# Reading a helical minibinder against a DUF4911 domain, one replacement at a time

The target is a DUF4911 domain-containing protein from a Deltaproteobacteria bacterium.

Target sequence: MRETVTVHVRIPRREIAYFNFLLESYEGLASVSTLDPKEGVLELQVPPELMGELEAFLSGLREEIPLELLEVEPPQAP

The binder is a minibinder of 82 residues.

Starting binder sequence: MTRRERFERLLSEREAALGRPERSKVRLPRNGREFLAGLRAAGESPEGVEETRRRIEEHFRRMVRTSRRWLAAQARAVARAA

Predicted starting complex, target first:
């Protein structure tokens, strides 16, 4: 029952598999779901204490693929 | 082990692997090796697979650098609060 922050991002469709692999390589950093595979919209669920680490991940990834931050939702109890 | 401790352990392992300059490839975690194998199975050229491996290594390098900078800033902020 840990709370998470929800983050939505948009990336090119061809990069979804690469994004998922990279994010998953940081075991426990965030979970990822594909909300819109055609438009490349992904939903991330990150523990609030790891928001800084997620921001570092996204910032670094933006250097190699176009990445648009769509929204960040505050933590909610599941 | 907390999620932060697990993340920091992963960073330390990657930092140690990256401390080998030269032509040696960084040892990828198992899911990274599986990702590259999937590219080969899908018909990606050997050159394309190697380029993807280089992208992964550069990403790890950026992640270590950025995360260490962030962690240092957090430690400094905690020290000031004391």
């Amino acid at each position: 029952m840990r709370e998470t922050v929800t983050v939505h991002v948009r990336i090119p469709r061809r990069e979804i598999a690469y994004f998922n692999f990279l994010l998953e390589s940081y075991e426990g950093l965030a979970s990822v779901s594909t909300l819109d595979p055609k438009e490349g919209v992904l939903e991330l669920q990150v523990p609030p204490e790891l928001m800084g680490e997620l921001e570092a991940f996204l910032s670094g990834l933006r250097e190699e693929i176009p990445l648009e931050l769509l929204e960040v939702e505050p933590p909610q109890a599941p | 082990m907390t999620r932060r401790e697990r993340f920091e352990r992963l960073l330390s392992e990657r930092e140690a692997a990256l401390g080998r300059p030269e032509r040696s490839k960084v040892r990828l975690p198992r899911n990274g090796r599986e990702f590259l194998a999937g590219l080969r199975a899908a018909g990606e050229s050997p050159e394309g697979v190697e380029e993807t491996r280089r992208r992964i290594e550069e990403h790890f390098r950026r992640m270590v650098r950025t995360s260490r900078r962030w962690l240092a800033a957090q430690a400094r902020a905690v020290a000031r609060a004391a």

The structures and the verdicts below are all computed: they estimate interface quality, and no experiment backs them.

The site on the target is mostly helical. Its greasy part includes Tyr18, Phe21, Leu22, Phe57 and Leu61, with Tyr26 in a loop beside them. Around this lie acidic residues: Glu15, Glu24, Glu27, Glu53, Glu63 and Glu64. The binder covers the site with two helices. In the starting design, binder Phe35 sits against target Ala17, Tyr18 and Phe21, while binder Arg55 forms salt bridges with target Glu15 and Glu64. Each mutant is compared with the incumbent, the best design so far.

## 1. E15V, P29K and E51Q

Do E15V, P29K and E51Q together leave the binder binding its target better or worse than the starting design? Better, by a large predicted margin, so all three are carried forward. None of these positions, two on helix 1 and one on helix 2, steadily touches the target before or after. Instead the pose shifts: binder Arg20 gains a salt bridge with target Glu53, while binder Arg3 and Arg4 lose their contacts. Removing two acids may help beside so acidic a target, but the trio cannot be split.

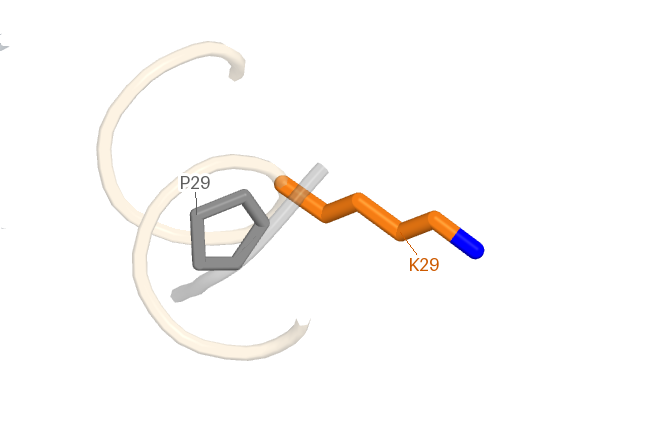
Close-up of P29K, with the old side chain gray and the new one orange; no target residue is close enough to be drawn. These views use one predicted model apiece and draw its polar contacts as dashes; some don't hold up in repeat predictions, and the text doesn't count them.

## 2. R55K, R62Q and M63R

Is predicted binding enhanced by R55K, R62Q and M63R, all on helix 2? No, it is greatly diminished, and the incumbent stays. Lys55 still touches target Tyr18 but loses Arg55's salt bridges to Glu15 and Glu64. Gln62 loses contact with target Gly60, whereas Arg63 keeps Tyr26 and adds hydrogen bonds to Ser25 and Tyr26. The lost salt bridges plausibly matter, though no single replacement can be blamed.

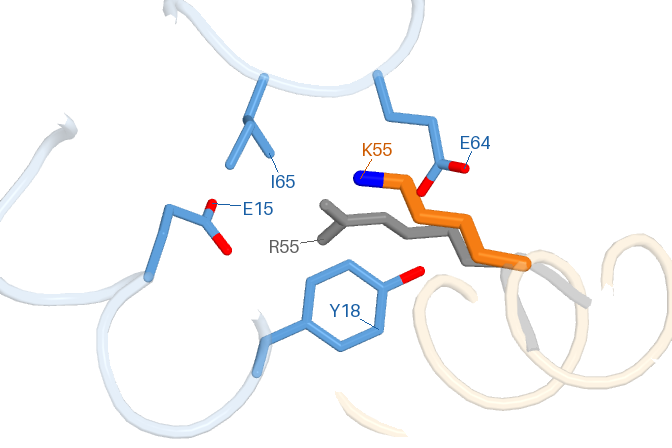
Close-up of R55K with target residues Glu15, Tyr18, Glu64 and Ile65.

## 3. R20K, R27E and R55P

What do R20K, R27E and R55P do to the interaction? They are expected to loosen it severely, and the incumbent stays. In the incumbent, Arg20 pairs with target Glu53, Arg27 lies against target Ser25 and Glu27, and Arg55 bridges Glu15 and Glu64. The mutant has no reliably modelled pose, so its new contacts cannot be read. Proline suits the middle of a helix poorly, which may make R55P costly, but the three changes come together.

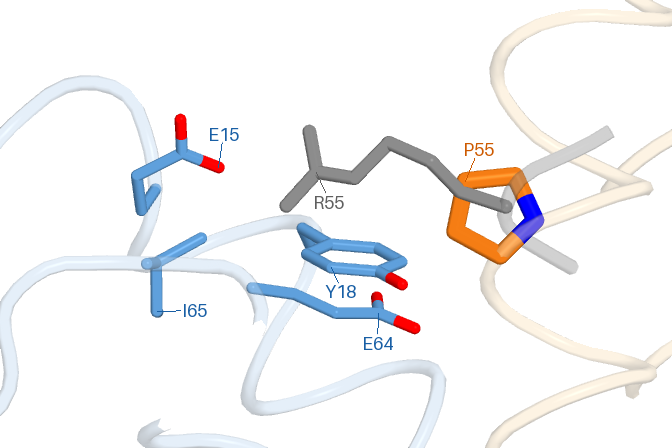
Close-up of R55P with target residues Glu15, Tyr18, Glu64 and Ile65.

## 4. E22K, L28M and G32S

With E22K, L28M and G32S on helix 1, does the binder bind better or worse than the incumbent? Much worse, by prediction, so none is kept. Position 22 has no steady target contact either way, and position 32 only grazes Phe21 either way. Met28 keeps target Ser25 but loses Phe21, which Leu28 touches. The pose also shifts, and Arg20 loses its salt bridge with target Glu53. Poorer greasy contact at 28 may contribute.

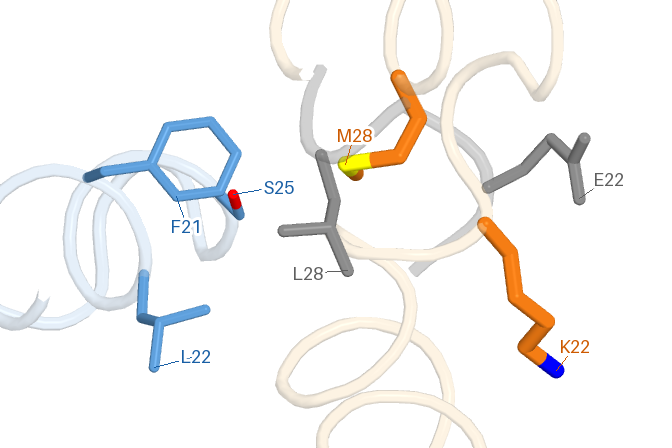
Close-up of L28M and E22K with target residues Phe21, Leu22 and Ser25.

## 5. R27K, R55I and I56S

Is binding enhanced by R27K, R55I and I56S? No, the predictions show it greatly diminished, and the incumbent stays. Before the change, Arg27 touches target Ser25 and Glu27, Arg55 holds Glu15 and Glu64, and Ile56 rests on Phe21. No dependable pose shows what replaces them. Ile55 cannot form salt bridges, a likely handicap beside two acids, yet the other replacements may share the blame.

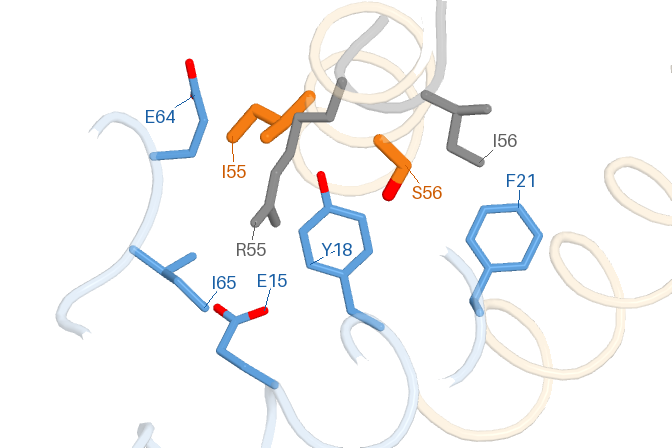
Close-up of R55I and I56S with target residues Glu15, Tyr18, Phe21, Glu64 and Ile65.

## 6. S24D

What does S24D, on helix 1, do to the interaction with the target? It loosens it, according to the model, and Ser24 stays. Ser24's side chain hydrogen-bonds to the backbone of target Glu27; Asp24 gives that up and rests against target Tyr26. Nearby, Arg20 and Arg23 lose their contacts with Glu27. A negative side chain here probably sits badly among the target's acids.

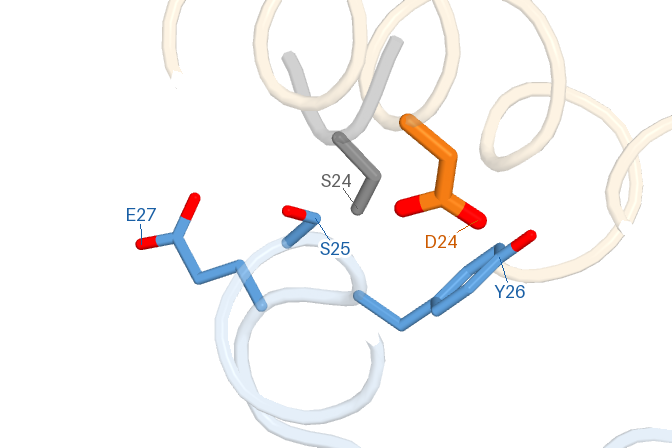
Close-up of S24D with target residues Ser25, Tyr26 and Glu27.

## 7. R20F, L28V and N31Y

Does the binder bind better or worse with R20F, L28V and N31Y on helix 1? Far worse, by prediction, and the incumbent is unchanged. It has Arg20 paired with target Glu53, Leu28 against Phe21 and Ser25, and Asn31 touching Phe21 and hydrogen-bonded to Ser25. The mutant's pose is too uncertain to compare. Phe20 cannot replace arginine's charge, one possible reason among three changes.

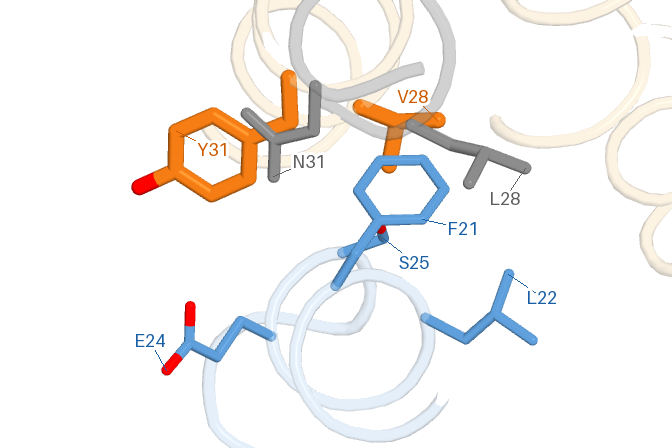
Close-up of N31Y and L28V with target residues Phe21, Leu22, Glu24 and Ser25.

## 8. R27I

Is binding to the target enhanced by R27I, on helix 1? No, it is predicted to be diminished, so Arg27 remains. Ile27 still touches target Ser25 but no longer reaches Glu27. Contacts around it go too: Arg20 leaves Glu27, Ser24 loses its hydrogen bond to that residue's backbone, and Asn31 loses its hydrogen bond to Ser25. The shorter side chain's failure to cover Glu27 is a plausible cause.

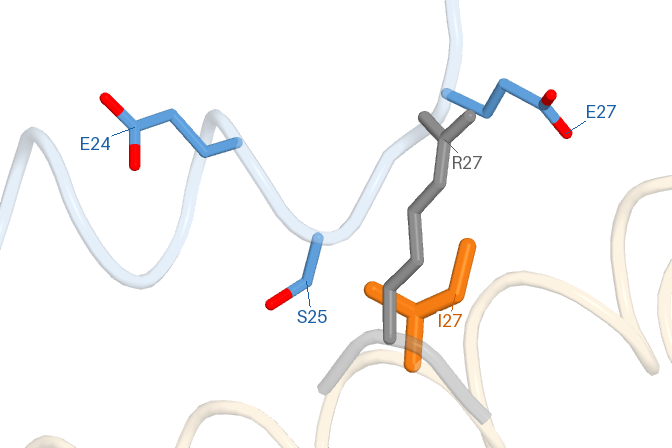
Close-up of R27I with target residues Glu24, Ser25 and Glu27.

## 9. R27A, F35V and W70Y

What do R27A, F35V and W70Y do to the interaction? They loosen it badly in the predictions, and all three are dropped. The incumbent's Phe35 covers target Ala17, Tyr18 and Phe21, its Arg27 meets Ser25 and Glu27, and Trp70 on helix 2 hydrogen-bonds to Glu53. The mutant's pose is not trustworthy enough to show new contacts. Every replacement is smaller, so lost coverage is a fair guess, without saying where it hurts most.

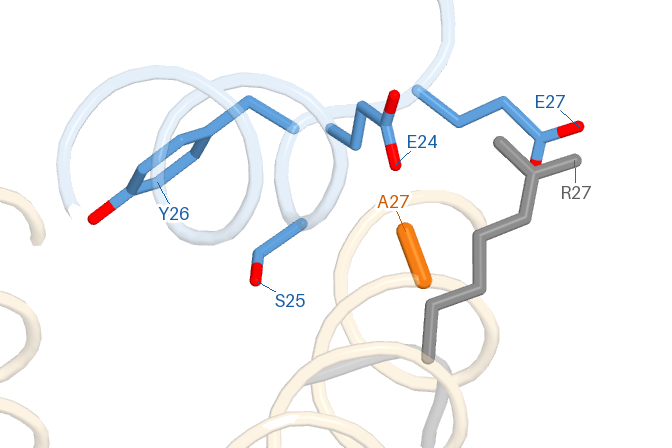
Close-up of R27A with target residues Glu24, Ser25, Tyr26 and Glu27.

## 10. L28Q, N31R and W70R

Do L28Q, N31R and W70R make for better or worse binding than the incumbent's? Worse, the model predicts, so the incumbent stays. Yet there are gains: Arg31 forms a salt bridge with target Glu24, and Arg70 forms one with Glu53. Against that, Gln28 loses target Phe21, and with a shifted pose Arg20 loses Glu53. Polar Gln28 probably suits the greasy Phe21 less well than leucine, but the bundle hides each share.

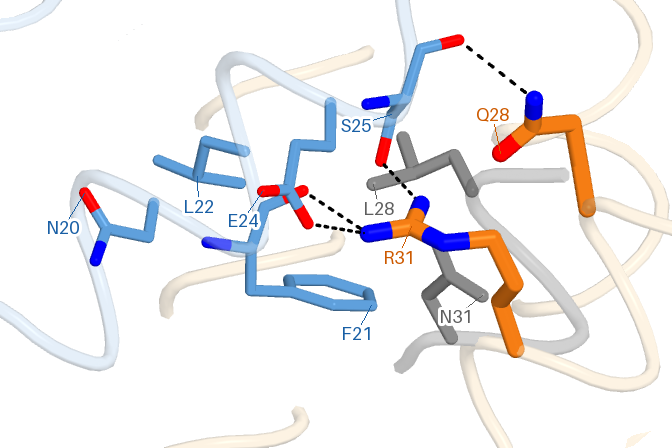
Close-up of N31R and L28Q with target residues Asn20, Phe21, Leu22, Glu24 and Ser25.

## 11. R27T, N31Q and H59N

Is predicted binding enhanced by R27T, N31Q and H59N? No, it is greatly diminished, and the incumbent holds its place. Thr27 has no steady target contact. Gln31 keeps Phe21 but loses the hydrogen bond to Ser25. On helix 2, Asn59 keeps Leu22 and the hydrogen bond to Tyr26 but no longer touches Phe57. Asparagine lacks histidine's aromatic ring, which may explain part of the loss.

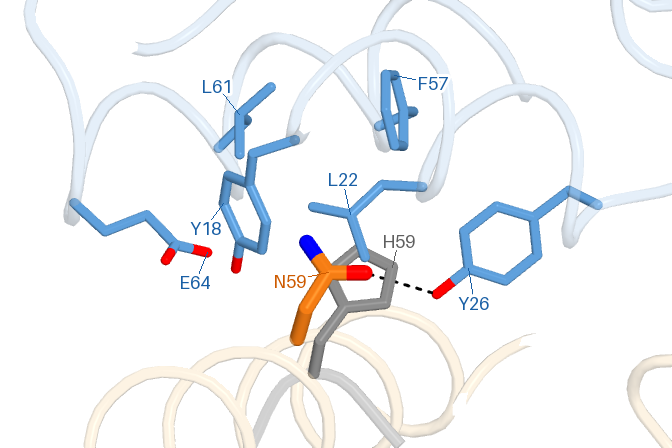
Close-up of H59N with target residues Tyr18, Leu22, Tyr26, Phe57, Leu61 and Glu64.

## 12. G48A, Q51E and F60Y

What do G48A, Q51E and F60Y, all on helix 2, do to the interaction? They are predicted to loosen it, so none is kept. No changed residue steadily touches the target in either design. Elsewhere, Arg20 leaves target Glu27, Arg62 leaves Gly60, and Trp70 loses its hydrogen bond to Glu53. Q51E restores a negative charge near an acidic target, a possible cost, but the contacts do not single it out.

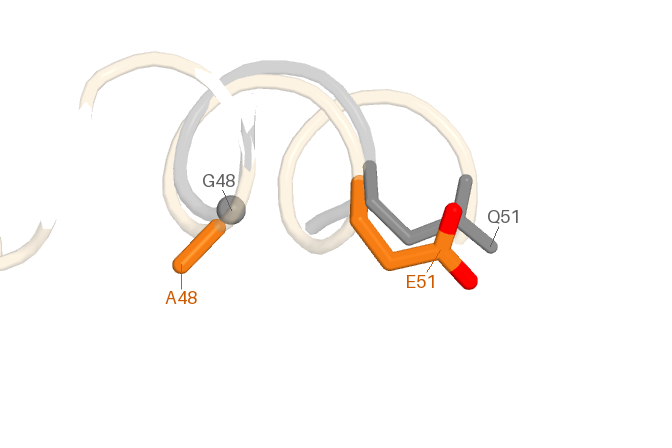
Close-up of G48A and Q51E; no target residue is close enough to be drawn.

## 13. L28M

Does L28M, on helix 1, leave the binder binding better or worse? Much worse, by prediction, and Leu28 stays. Met28 keeps target Ser25 but exchanges Phe21 for Leu22. Arg20 also loses its salt bridge with Glu53, and Arg23 its contact with Glu27. Methionine is greasy too, so the likelier issue is fit: its longer, more flexible side chain may not settle against Phe21.

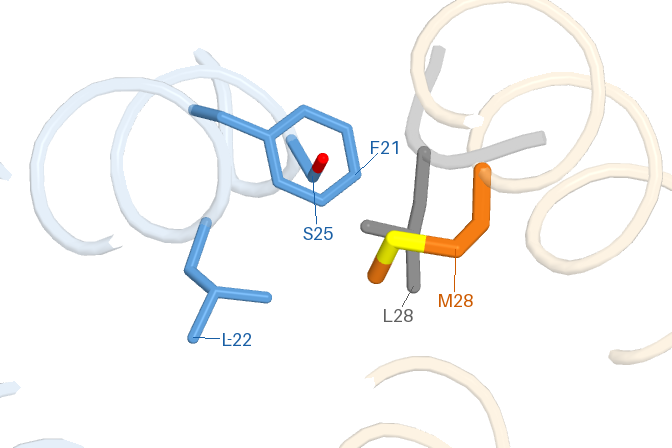
Close-up of L28M with target residues Phe21, Leu22 and Ser25.

## 14. R55E, H59V and R62S

Is binding enhanced by R55E, H59V and R62S on helix 2? No, the predictions have it greatly diminished, and the incumbent stays. There, Arg55 bridges target Glu15 and Glu64, His59 touches Leu22, Tyr26 and Phe57, and Arg62 lies on Gly60. With no dependable pose for the mutant, only these old contacts can be read. Glu55 would put like charge beside two acids, a probable problem, though not an isolated one.

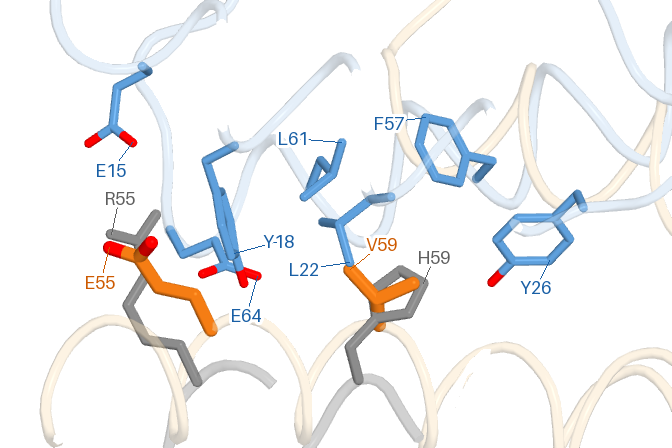
Close-up of R55E and H59V, laid onto the earlier design's pose, with target residues Glu15, Tyr18, Leu22, Tyr26, Phe57, Leu61 and Glu64.

## 15. S24Y, L28E and F35I

What do S24Y, L28E and F35I, all on helix 1, do to the interaction? They loosen it severely, by prediction, and the incumbent is untouched. Its Ser24 hydrogen-bonds to the backbone of target Glu27, Leu28 meets Phe21 and Ser25, and Phe35 covers Ala17, Tyr18 and Phe21. The mutant's own contacts cannot be modelled with confidence. Charged Glu28 is probably a poor partner for Phe21, but it does not act alone.

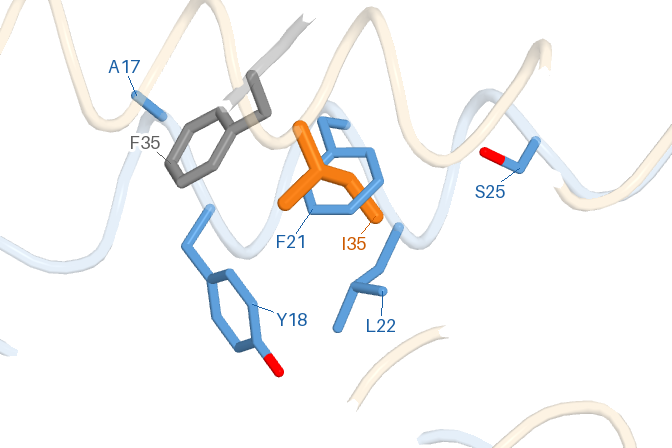
Close-up of F35I, laid onto the earlier design's pose, with target residues Ala17, Tyr18, Phe21, Leu22 and Ser25.

## 16. P21F

Does P21F, on helix 1, make predicted binding better or worse? Better, so Phe21 joins the incumbent. The contacts do not explain it: binder position 21 has no steady target contact before or after, and Trp70 even loses its hydrogen bond to target Glu53. Because proline fits poorly inside helices, its removal may steady helix 1.

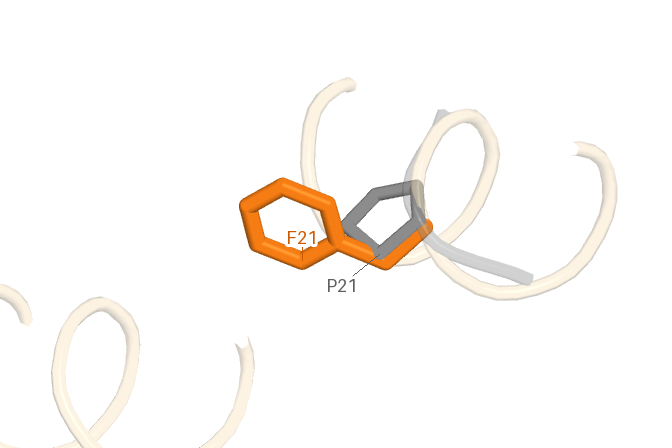
Close-up of P21F; no target residue is close enough to be drawn.

## 17. R27K, R55D and R62Q

Is binding enhanced by R27K, R55D and R62Q? No, it is expected to be greatly diminished, and the incumbent stays. In it, Arg27 now has a salt bridge with target Glu27, Arg55 has its pair with Glu15 and Glu64, and Arg62 touches Gly60. The mutant's pose is too unsure to show what survives. Asp55 reverses the charge facing two acids, a likely but unisolated cause.

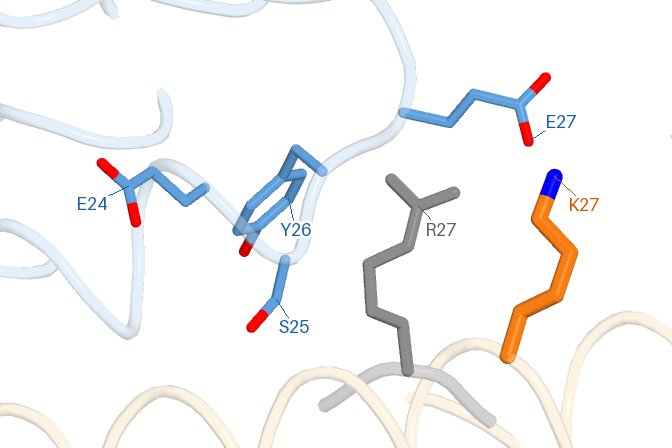
Close-up of R27K, laid onto the earlier design's pose, with target residues Glu24, Ser25, Tyr26 and Glu27.

## 18. L18K, R27L and W70R

What do L18K, R27L and W70R do to the interaction? They tighten it, the model predicts, and all three are carried forward. Lys18 has no steady target contact. Leu27 gives up the salt bridge with target Glu27 but still covers Ser25 and Glu27, unlike Ile27 earlier. On helix 2, Arg70 gains a salt bridge with target Glu53, where Trp70 had no steady contact. That new charge pairing may help, though the credit remains shared.

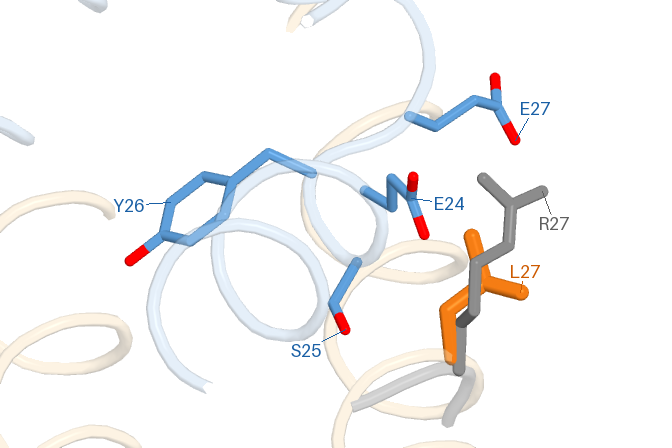
Close-up of R27L with target residues Glu24, Ser25, Tyr26 and Glu27.

## The design that emerges

This mutant is the overall best, predicted to bind far better than the starting design.

Final binder sequence: MTRRERFERLLSERVAAKGRFERSKVLLKRNGREFLAGLRAAGESPEGVEQTRRRIEEHFRRMVRTSRRRLAAQARAVARAA

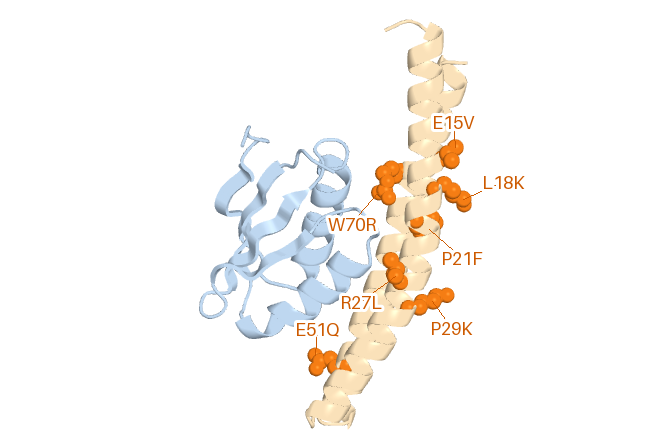
The whole final complex, with the target pale blue, the binder pale orange and the side chains that differ from the start shown as orange spheres.

## What this target wants from a binder

The predictions favor a greasy center ringed by positive charge. On helix 1, keep Phe35 over target Ala17, Tyr18 and Phe21, and Leu28 against Phe21 and Ser25. Even methionine alone at 28 is predicted to cost a great deal; the smaller replacements at 35 were tried only in bundles. On helix 2, Ile56, His59 and Met63 complete the greasy and aromatic contacts, again with only bundled evidence.

For the acidic rim, the predictions favor arginine at 55, facing target Glu15 and Glu64. Every bundle that changes it fares far worse, including one with lysine, though none tests it alone. Arg20 and Arg70 both pair with Glu53 in the final design, and Arg62 with Glu63 and Glu64. Arg70 appears in both a losing and a winning bundle, so its value depends on its company or remains unclear.

Small, polar Ser24 suits its place by target Glu27, and aspartate alone there is predicted to hurt. Position 27 favors a side chain that covers Ser25 and Glu27: leucine does so in the winning bundle, while isoleucine alone falls short. Away from the contacts, replacing Pro21 with phenylalanine helps by itself.

Avoid adding acids near this acidic surface, proline within the helices, and polar or poorly fitting side chains against Phe21. The aspartate at 24 and the methionine at 28 were tested singly; the other warnings rest partly on combined changes and deserve more doubt.